The target was a bacterial DUF433 domain-containing protein.

Target sequence: MIDWSTCPAVERDPARVSGAWLFCGTRVPVAALFENLEDDASVHQFVEWFPGVTMEQARTVLEQSARSALAVA

Starting antibody Fv, with its heavy (H:) and light (L:) chains each numbered sequentially: VH: QVQLVQSGAEVKKPGASVKVSCKGSGYTFEFNAMHWVRQAPGQRLEWIGEILIFFRIPKYNQKFKGRVTLTVDISASTAYMELSSLRSEDTAVYYCARTAIASRHRSFRIWGQGTLVTVSS VL: DVVMTQSPLSLPVTPGEPASISCRSSQSLLNSDGNTLLNWYLQKPGQSPQLLINGVSNRASGVPDRFSGSGSGTDFTLKISRVEAEDVGVYYCMQSLQLPYTFGQGTKVEIK

Backbone model:
Amino acid sequence: MIDWSTCPAVERDPARVSGAWLFCGTRVPVAALFENLEDDASVHQFVEWFPGVTMEQARTVLEQSARSALAVA
Amino acid sequence: QVQLVQSGAEVKKPGASVKVSCKGSGYTFEFNAMHWVRQAPGQRLEWIGEILIFFRIPKYNQKFKGRVTLTVDISASTAYMELSSLRSEDTAVYYCARTAIASRHRSFRIWGQGTLVTVSS
Amino acid sequence: DVVMTQSPLSLPVTPGEPASISCRSSQSLLNSDGNTLLNWYLQKPGQSPQLLINGVSNRASGVPDRFSGSGSGTDFTLKISRVEAEDVGVYYCMQSLQLPYTFGQGTKVEIK
């Protein structure tokens, strides 16, 4: 389980999008990035489709995921 | 688990309308796209349209223009396809299929189980 | 609309033997981003279609490596190196380059 509370690119509010982890300043869930990547999207295409999400934020989320995977190993 | 569950079979008379539902679970429903595809008996698959749910933007196969309406209820995680002015040629199995909005290949990885709509005079 | 044409439409095969299905499009399926938007589906009897291959040659998750796709431009091929009983059904190619997305007629693969 990734600890998103340590990720500076994301935020959470129980009243917003059912308390999902969101890209800061947006209503876009972090989960949507991974769902798009699983369906053969690039990070660049994801950022183009979802205004408000920046490439820097997406990269930060991916870095957090990579660190969590390596820590388990 | 990502899953699409469709409403049950329908029998309609010519001139009527039908509304098929497709409930999505296991993914961020609002942040994906829903497609509709049909298959008449013994015929090829036919794309009806899509709705980019986040943007509420439907796009339709021009063959169905004026007779099909794609809508969503985000709070219920359910997409709807309504087809009006039914003809016997509209007898088919109707499928929903999900893609991510930014999908490169626009390929349908996840399909509903299908809904048989029979139009008989 | 882009017309997709498959051949053969019926393909009886002996288990263990190879099978080959052709798909031709009425125009190039090469997208401006360099991807070729040709996908293959299998519809087993009584089931929904399932994705086999996207982007000409990329096998979907869980699809056995006996399935392979090739081609470019307007001419594409799906190959099954060694047909098994579970491979029976109707195979469809689909273009997703431009709306409306369109499918081939289907190729019914069955054991003889």
């Amino acid at each position: 389980m990734i600890d998103w509370s340590t990720c500076p690119a994301v935020e959470r509010d129980p009243a917003r999008v059912s308390g999902a982890w969101l890209f800061c300043g947006t209503r876009v869930p972090v989960a949507a990035l991974f769902e798009n990547l699983e369906d053969d999207a690039s990070v660049h295409q994801f950022v183009e489709w979802f205004p408000g999400v920046t490439m820097e934020q997406a990269r930060t989320v991916l870095e957090q995921s990579a660190r969590s995977a390596l820590a388990v190993a | 688990q990502v899953q699409l569950v469709q409403s049950g079979a329908e029998v309609k008379k010519p001139g009527a309308s039908v509304k098929v539902s497709c409930k999505g679970s296991g993914y961020t429903f609002e942040f994906n796209a829903m497609h509709w595809v049909r298959q008449a008996p013994g015929q090829r698959l036919e794309w009806i349209g899509e709705i980019l749910i986040f943007f509420r933007i439907p796009k339709y196969n021009q063959k169905f223009k004026g007779r099909v309406t794609l809508t969503v209820d985000i709070s219920a995680s359910t997409a709807y396809m309504e087809l009006s002015s039914l003809r016997s040629e509209d007898t088919a199995v109707y499928y929903c299929a999900r893609t991510a909005i930014a999908s490169r290949h626009r390929s349908f990885r996840i399909w509903g189980q299908g809904t048989l709509v029979t139009v008989s005079s | 609309d882009v017309v997709m044409t498959q051949s053969p439409l019926s393909l009886p095969v002996t288990p263990g033997e190879p099978a080959s299905i052709s798909c031709r499009s009425s125009q190039s399926l090469l997208n401006s981003d360099g991807n070729t938007l040709l996908n293959w589906y299998l519809q087993k009897p009584g089931q929904s279609p399932q994705l086999l291959i996207n982007g000409v040659s990329n096998r979907a998750s869980g699809v056995p490596d006996r399935f392979s796709g090739s081609g470019s431009g307007t001419d594409f091929t799906l190959k099954i190196s060694r047909v098994e009983a579970e491979d029976v059904g109707v195979y469809y190619c689909m273009q997703s380059l431009q709306l409306p997305y369109t499918f081939g007629q289907g190729t019914k693969v069955e054991i003889k």

None of these antibodies was made or tested, so every structure and binding effect is a prediction.

## Design 1

We began with H:Thr28Ser, in CDR-H1. The threonine lay against target Pro29 and Glu35, hydrogen-bonding to the glutamate through both backbone and side chain. On a quick pass, the mutation seemed to hurt predicted binding, and the starting antibody remained our template, the best design so far. No reliable pose emerged. Serine keeps the hydroxyl, so the missing methyl group may have mattered.

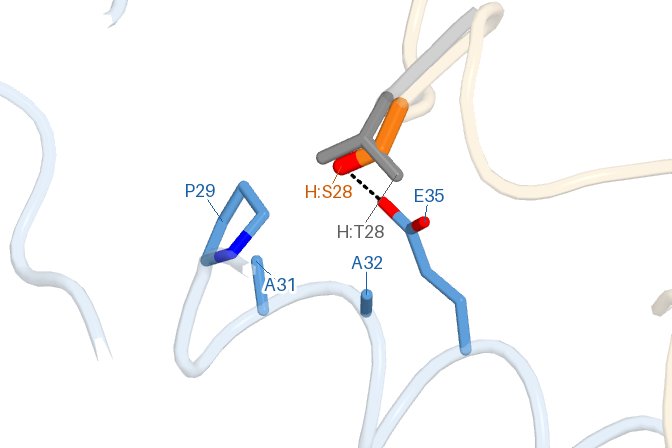
H:Thr28Ser beside target Pro29 and Glu35, with the old side chain gray, the new one orange and target residues blue. Only one of the repeated predictions is pictured each time, with dashes for its possible hydrogen bonds; the discussion ignores those that don't recur across predictions.

## Design 2

Next came H:Ala100His + H:Ser103Tyr, in CDR-H3. Both original residues touched and hydrogen-bonded to target Asp39, and the alanine also met target Asn36. We logged a large fall in predicted affinity. The antibody could not be placed confidently; perhaps two rings crowded a closely fitting loop.

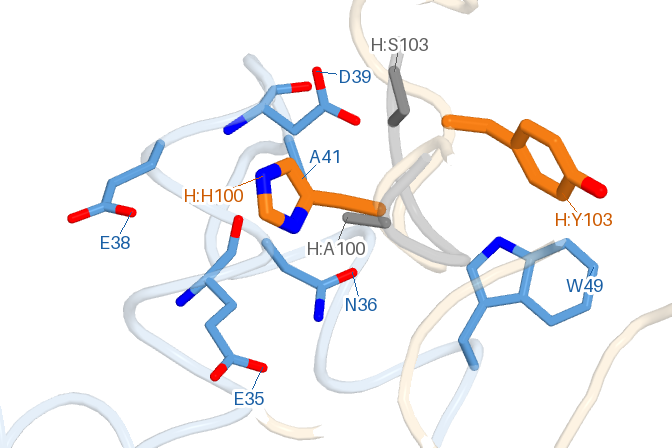
H:Ala100His + H:Ser103Tyr laid onto the template's pose, near target Asn36 and Asp39.

## Design 3

In H:Phe54Pro + H:His105Ala, the CDR-H2 phenylalanine had rested on target Phe50, and the CDR-H3 histidine had hydrogen-bonded to target Asp40. The predicted call was enhanced binding, and this became the template.

Proline still met target Phe50, while H:Ala105 and H:Arg104 formed backbone-to-backbone hydrogen bonds with target Asp39. Some contacts went, including the bond from H:Arg104 to target Gln45. CDR-H3 may have settled more favorably, though either mutation could have been responsible.

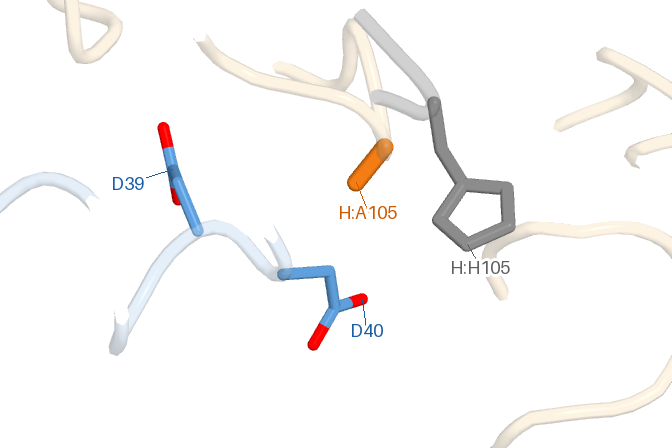
H:His105Ala with target Asp39 and Asp40.

## Design 4

H:Ile53Val + H:Pro54Phe changed two CDR-H2 neighbors. The isoleucine had no steady target contact, and the proline touched target Phe50. At first look, the pair seemed to hurt modelled binding badly. The pose was uncertain, and since the starting antibody had accommodated phenylalanine here, the contacts offered no clear explanation.

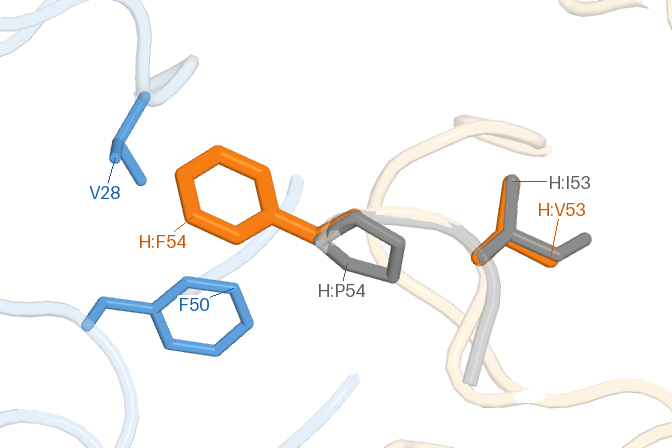
H:Ile53Val + H:Pro54Phe near target Val28 and Phe50.

## Design 5

Then we had H:Thr28Ser + H:Ile101Leu. The threonine held target Pro29 and Glu35; the CDR-H3 isoleucine sat against target Trp49 and Phe50, its backbone bonded to target Asn36. Computed affinity worsened sharply, with no dependable pose. Both mutations removed branching next to the backbone, which may have spoiled the fit.

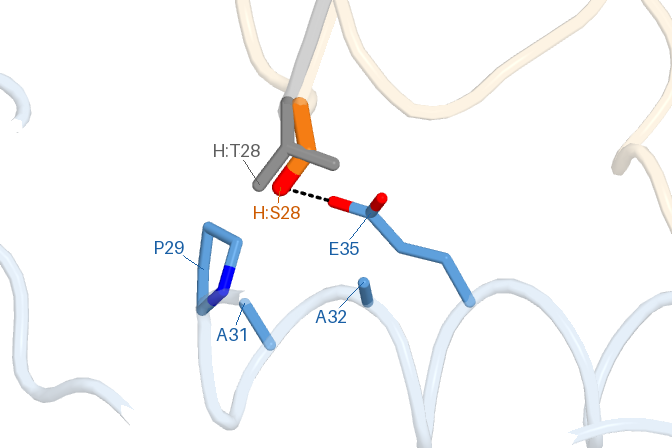
H:Thr28Ser among target Pro29, Ala31, Ala32 and Glu35.

## Design 6

H:Leu52Asn + H:Ala102Ser replaced two residues touching target Trp49, from CDR-H2 and CDR-H3 respectively. The alanine also contacted target Asn36 and Gln45. Here the prediction was reduced binding.

Serine added a hydrogen bond to target Asn36, but asparagine only grazed the tryptophan, and H:Pro54 left target Phe50. New polar contacts apparently could not repay the lost hydrophobic packing.

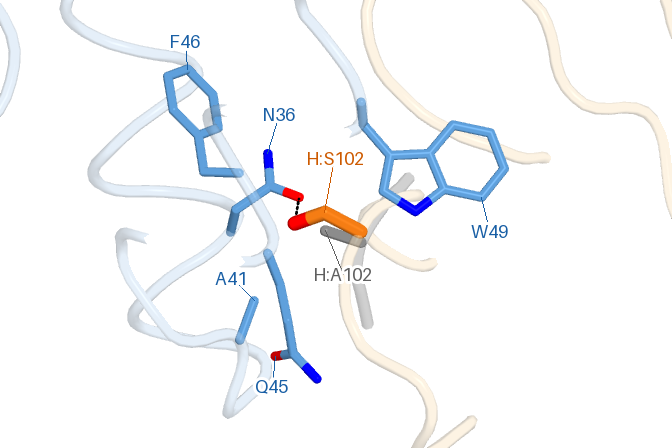
H:Ala102Ser beside target Asn36, Gln45 and Trp49.

## Design 7

H:Leu52Tyr + L:Asp33His involved both chains. The leucine leaned on target Trp49, while the CDR-L1 aspartate just brushed target Gln45. A quick reading of the prediction suggested weaker binding.

Tyrosine kept the tryptophan contact, and histidine found no stable partner. H:Arg104 and H:Ala105 lost their backbone bonds to target Asp39, a possible cost that we could not assign to either mutation.

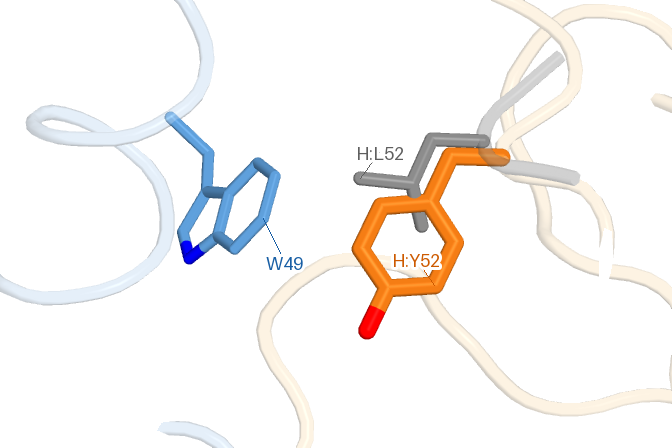
H:Leu52Tyr with target Trp49.

## Design 8

Back in CDR-H1, H:Phe31Trp enlarged a ring that covered target Val17, Arg27, Val28 and Pro29. We logged improved predicted affinity and carried this forward as the template. Tryptophan kept those contacts and also reached target Phe50 in this model, so its broader face probably covered the largely nonpolar patch better.

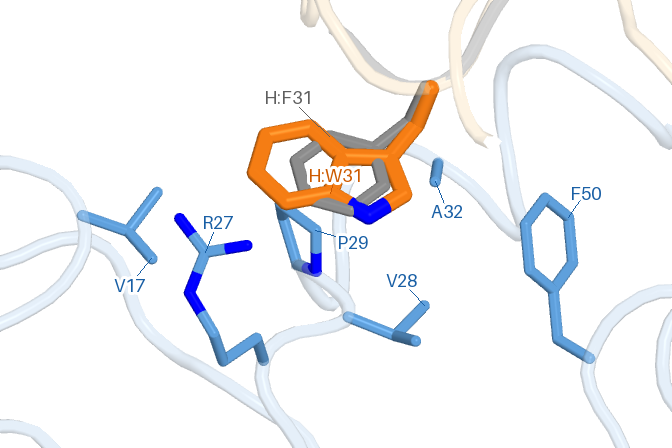
H:Phe31Trp among target Val17, Arg27, Val28, Pro29 and Phe50.

## Design 9

H:Ser103Tyr now appeared alone, replacing a serine that lay against target Asp39. The computed verdict was greatly reduced binding. There was no trustworthy pose to inspect, but this part of CDR-H3 plausibly lacked room for an aromatic ring.

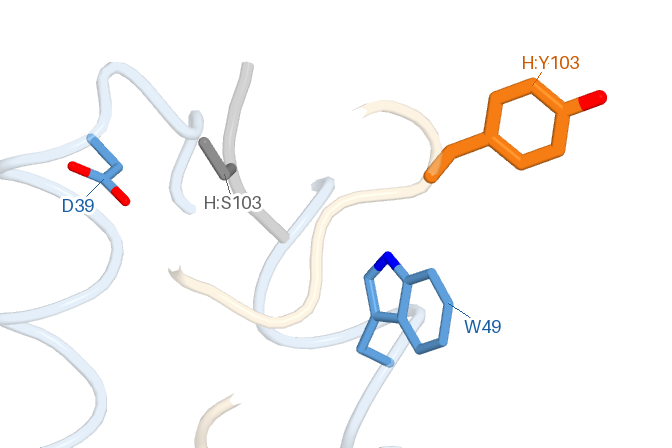
H:Ser103Tyr laid onto the template's pose, near target Asp39 and Trp49.

## Design 10

With H:Thr28Glu + H:Leu52Ile, we replaced the threonine bonded to target Glu35 and the leucine touching target Trp49. The pair seemed to damage predicted binding severely, and the binding position was unresolved. Placing one carboxylate beside another could have caused repulsion, although the isoleucine might also have contributed.

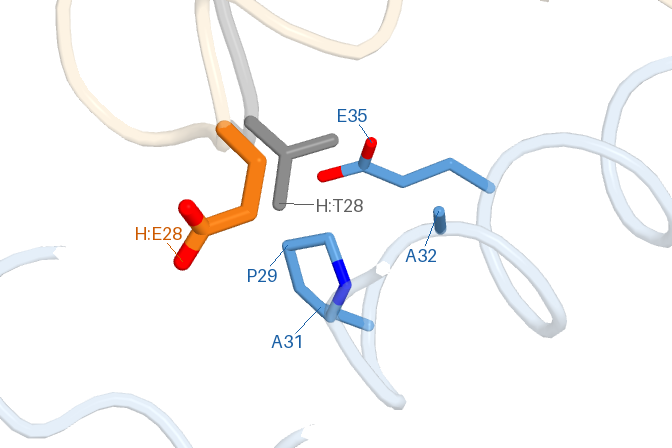
H:Thr28Glu near target Pro29, Ala31 and Glu35.

## Design 11

H:Ile101Phe altered the residue nestled against target Trp49 and Phe50. Expected affinity dropped steeply, and no convincing complex emerged. Both side chains are hydrophobic, so I read this as a likely requirement for shape that a large, flat ring could not meet.

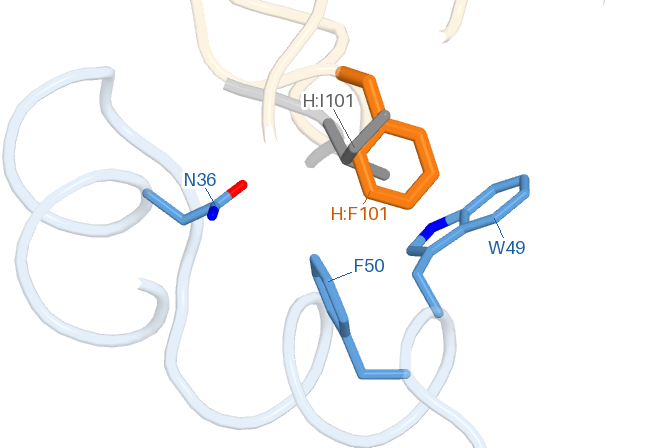
H:Ile101Phe with target Asn36, Trp49 and Phe50.

## Design 12

That brought us to H:Ala105Tyr + L:Asn54Arg. The alanine's backbone bonded to target Asp39, and the asparagine, a framework residue, scarcely reached target Asp40. The prediction called for stronger binding, making this the template.

Both new side chains pressed against target Asp40, with arginine forming a salt bridge. Elsewhere, H:Arg109 gained a salt bridge to target Glu38, while H:Trp31 and H:Arg104 bonded to the backbones of target Arg27 and Asp40, respectively. Added positive charge and packing probably suited this acidic stretch.

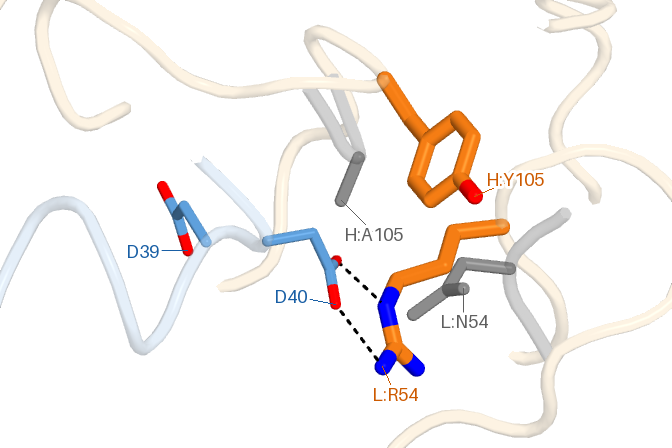
H:Ala105Tyr + L:Asn54Arg beside target Asp39 and Asp40.

## Design 13

H:Arg109Lys exchanged the CDR-H3 arginine that formed salt bridges with target Glu38 and Asp39. It seemed neutral for predicted binding, so the template kept arginine. Lysine retained the bridge to the aspartate and hydrogen-bonded to the glutamate's backbone, suggesting that either positive side chain could serve.

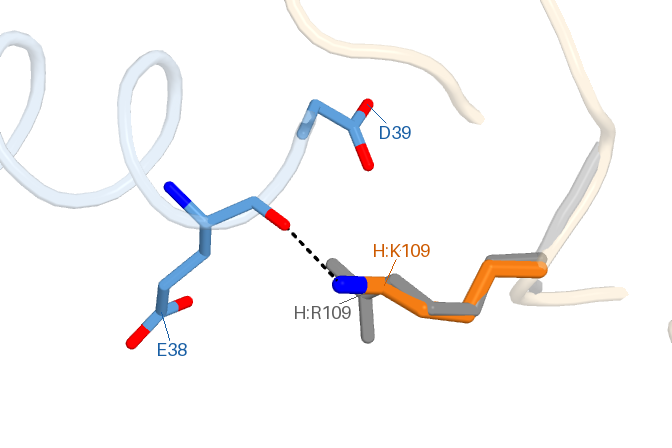
H:Arg109Lys with target Glu38 and Asp39.

## Design 14

H:Thr28Arg + H:Ile101Val revisited the threonine at target Glu35 and the isoleucine at target Asn36, Trp49 and Phe50. We logged much poorer predicted affinity.

Both replacements kept their packing partners, but the side-chain hydrogen bond to target Glu35 and the backbone bond to target Asn36 disappeared. Those losses may explain the fall, and arginine made no compensating salt bridge.

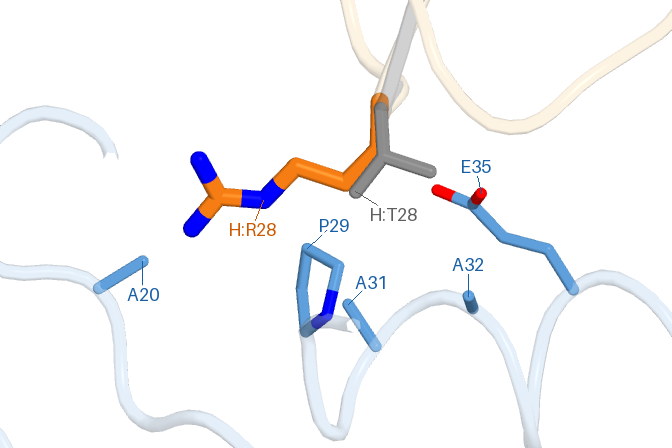
H:Thr28Arg near target Pro29 and Glu35.

## Design 15

In H:Trp31Phe + H:Ala100Met, the tryptophan had covered the patch around target Val28 and bonded to the backbone of target Arg27. The alanine had touched target Asn36 and Asp39. The predicted call was far weaker binding.

Phenylalanine could not donate that hydrogen bond. Methionine reached target Glu35, while H:Asn32 lost its bond to that residue, so crowding may have compounded the loss of tryptophan.

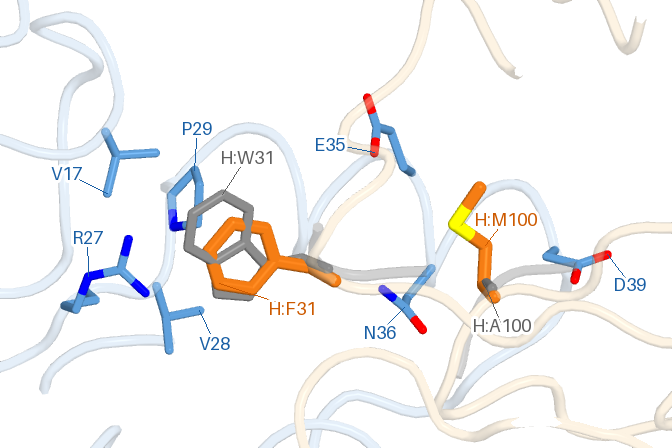
H:Trp31Phe + H:Ala100Met with target Arg27, Val28, Glu35, Asn36 and Asp39.

## Design 16

H:Tyr105Asn removed the ring resting on target Asp40. On a quick look, this seemed to hurt computed binding. Asparagine made no lasting contact, and neighboring H:Arg104 lost its hold on target Asp39 and Asp40. The tyrosine therefore probably contributed both packing and support for the loop.

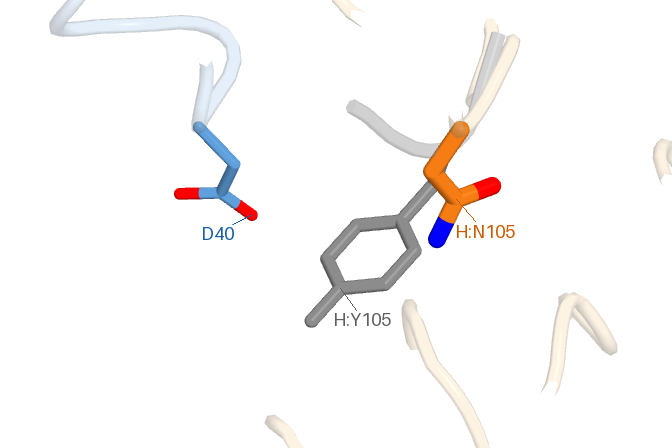
H:Tyr105Asn beside target Asp40.

## Design 17

H:Asn32His replaced a CDR-H1 asparagine that hydrogen-bonded to target Glu35. Predicted affinity worsened greatly. Histidine touched the glutamate without bonding to it, H:Trp31 lost target Val17 and its bond to target Arg27, and H:Ala100 lost its bond to target Asp39. The bulkier ring may have displaced its neighbors.

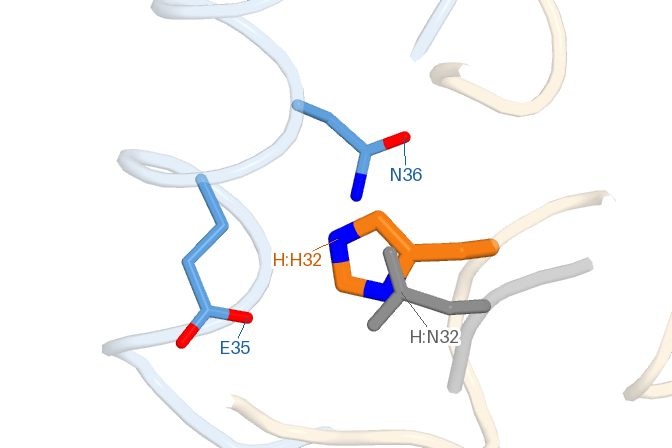
H:Asn32His with target Glu35 and Asn36.

## What the predictions favored

Design 12 was the best overall, with predicted binding far better than the start. It carried H:Phe31Trp + H:Phe54Pro + H:His105Tyr + L:Asn54Arg, and its interface was modelled with confidence.

Final sequence: VH: QVQLVQSGAEVKKPGASVKVSCKGSGYTFEWNAMHWVRQAPGQRLEWIGEILIPFRIPKYNQKFKGRVTLTVDISASTAYMELSSLRSEDTAVYYCARTAIASRYRSFRIWGQGTLVTVSS VL: DVVMTQSPLSLPVTPGEPASISCRSSQSLLNSDGNTLLNWYLQKPGQSPQLLIRGVSNRASGVPDRFSGSGSGTDFTLKISRVEAEDVGVYYCMQSLQLPYTFGQGTKVEIK

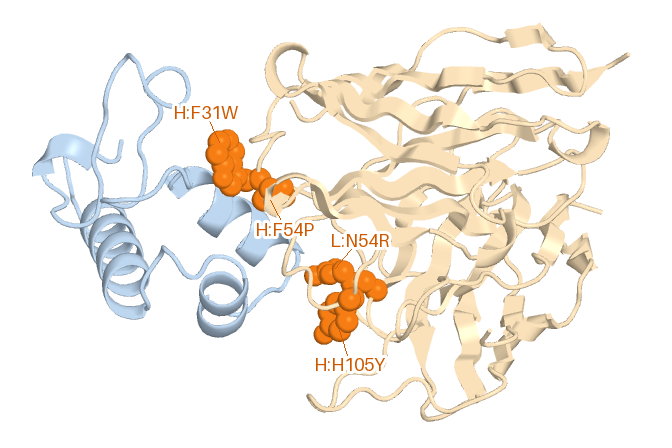
The final complex, with the target pale blue, the antibody pale orange and side chains differing from the start as orange spheres.

So what did this target want? At target Glu35, the predictions favored compact hydrogen-bonding partners, H:Thr28 and H:Asn32. Beside them, they preferred the broad ring of H:Trp31 over target Val17 and Arg27 through Pro29.

Target Trp49 and Phe50 were best served by nonpolar side chains: H:Leu52, H:Pro54, H:Phe55 and H:Ile101. Small residues at H:Ala100, H:Ala102 and H:Ser103 probably let the CDR-H3 backbone approach target Asn36 and Asp39. The target's acidic run from Glu38 to Asp40 suited positive charge from L:Arg54 and either arginine or lysine at H:109, supported by H:Arg104 and the ring of H:Tyr105.

The predictions argued against serine at H:28, histidine at H:32, phenylalanine at H:101, tyrosine at H:103 and asparagine at H:105. They also discouraged bulk at H:100 and replacing H:Leu52, although that evidence came only from paired mutations.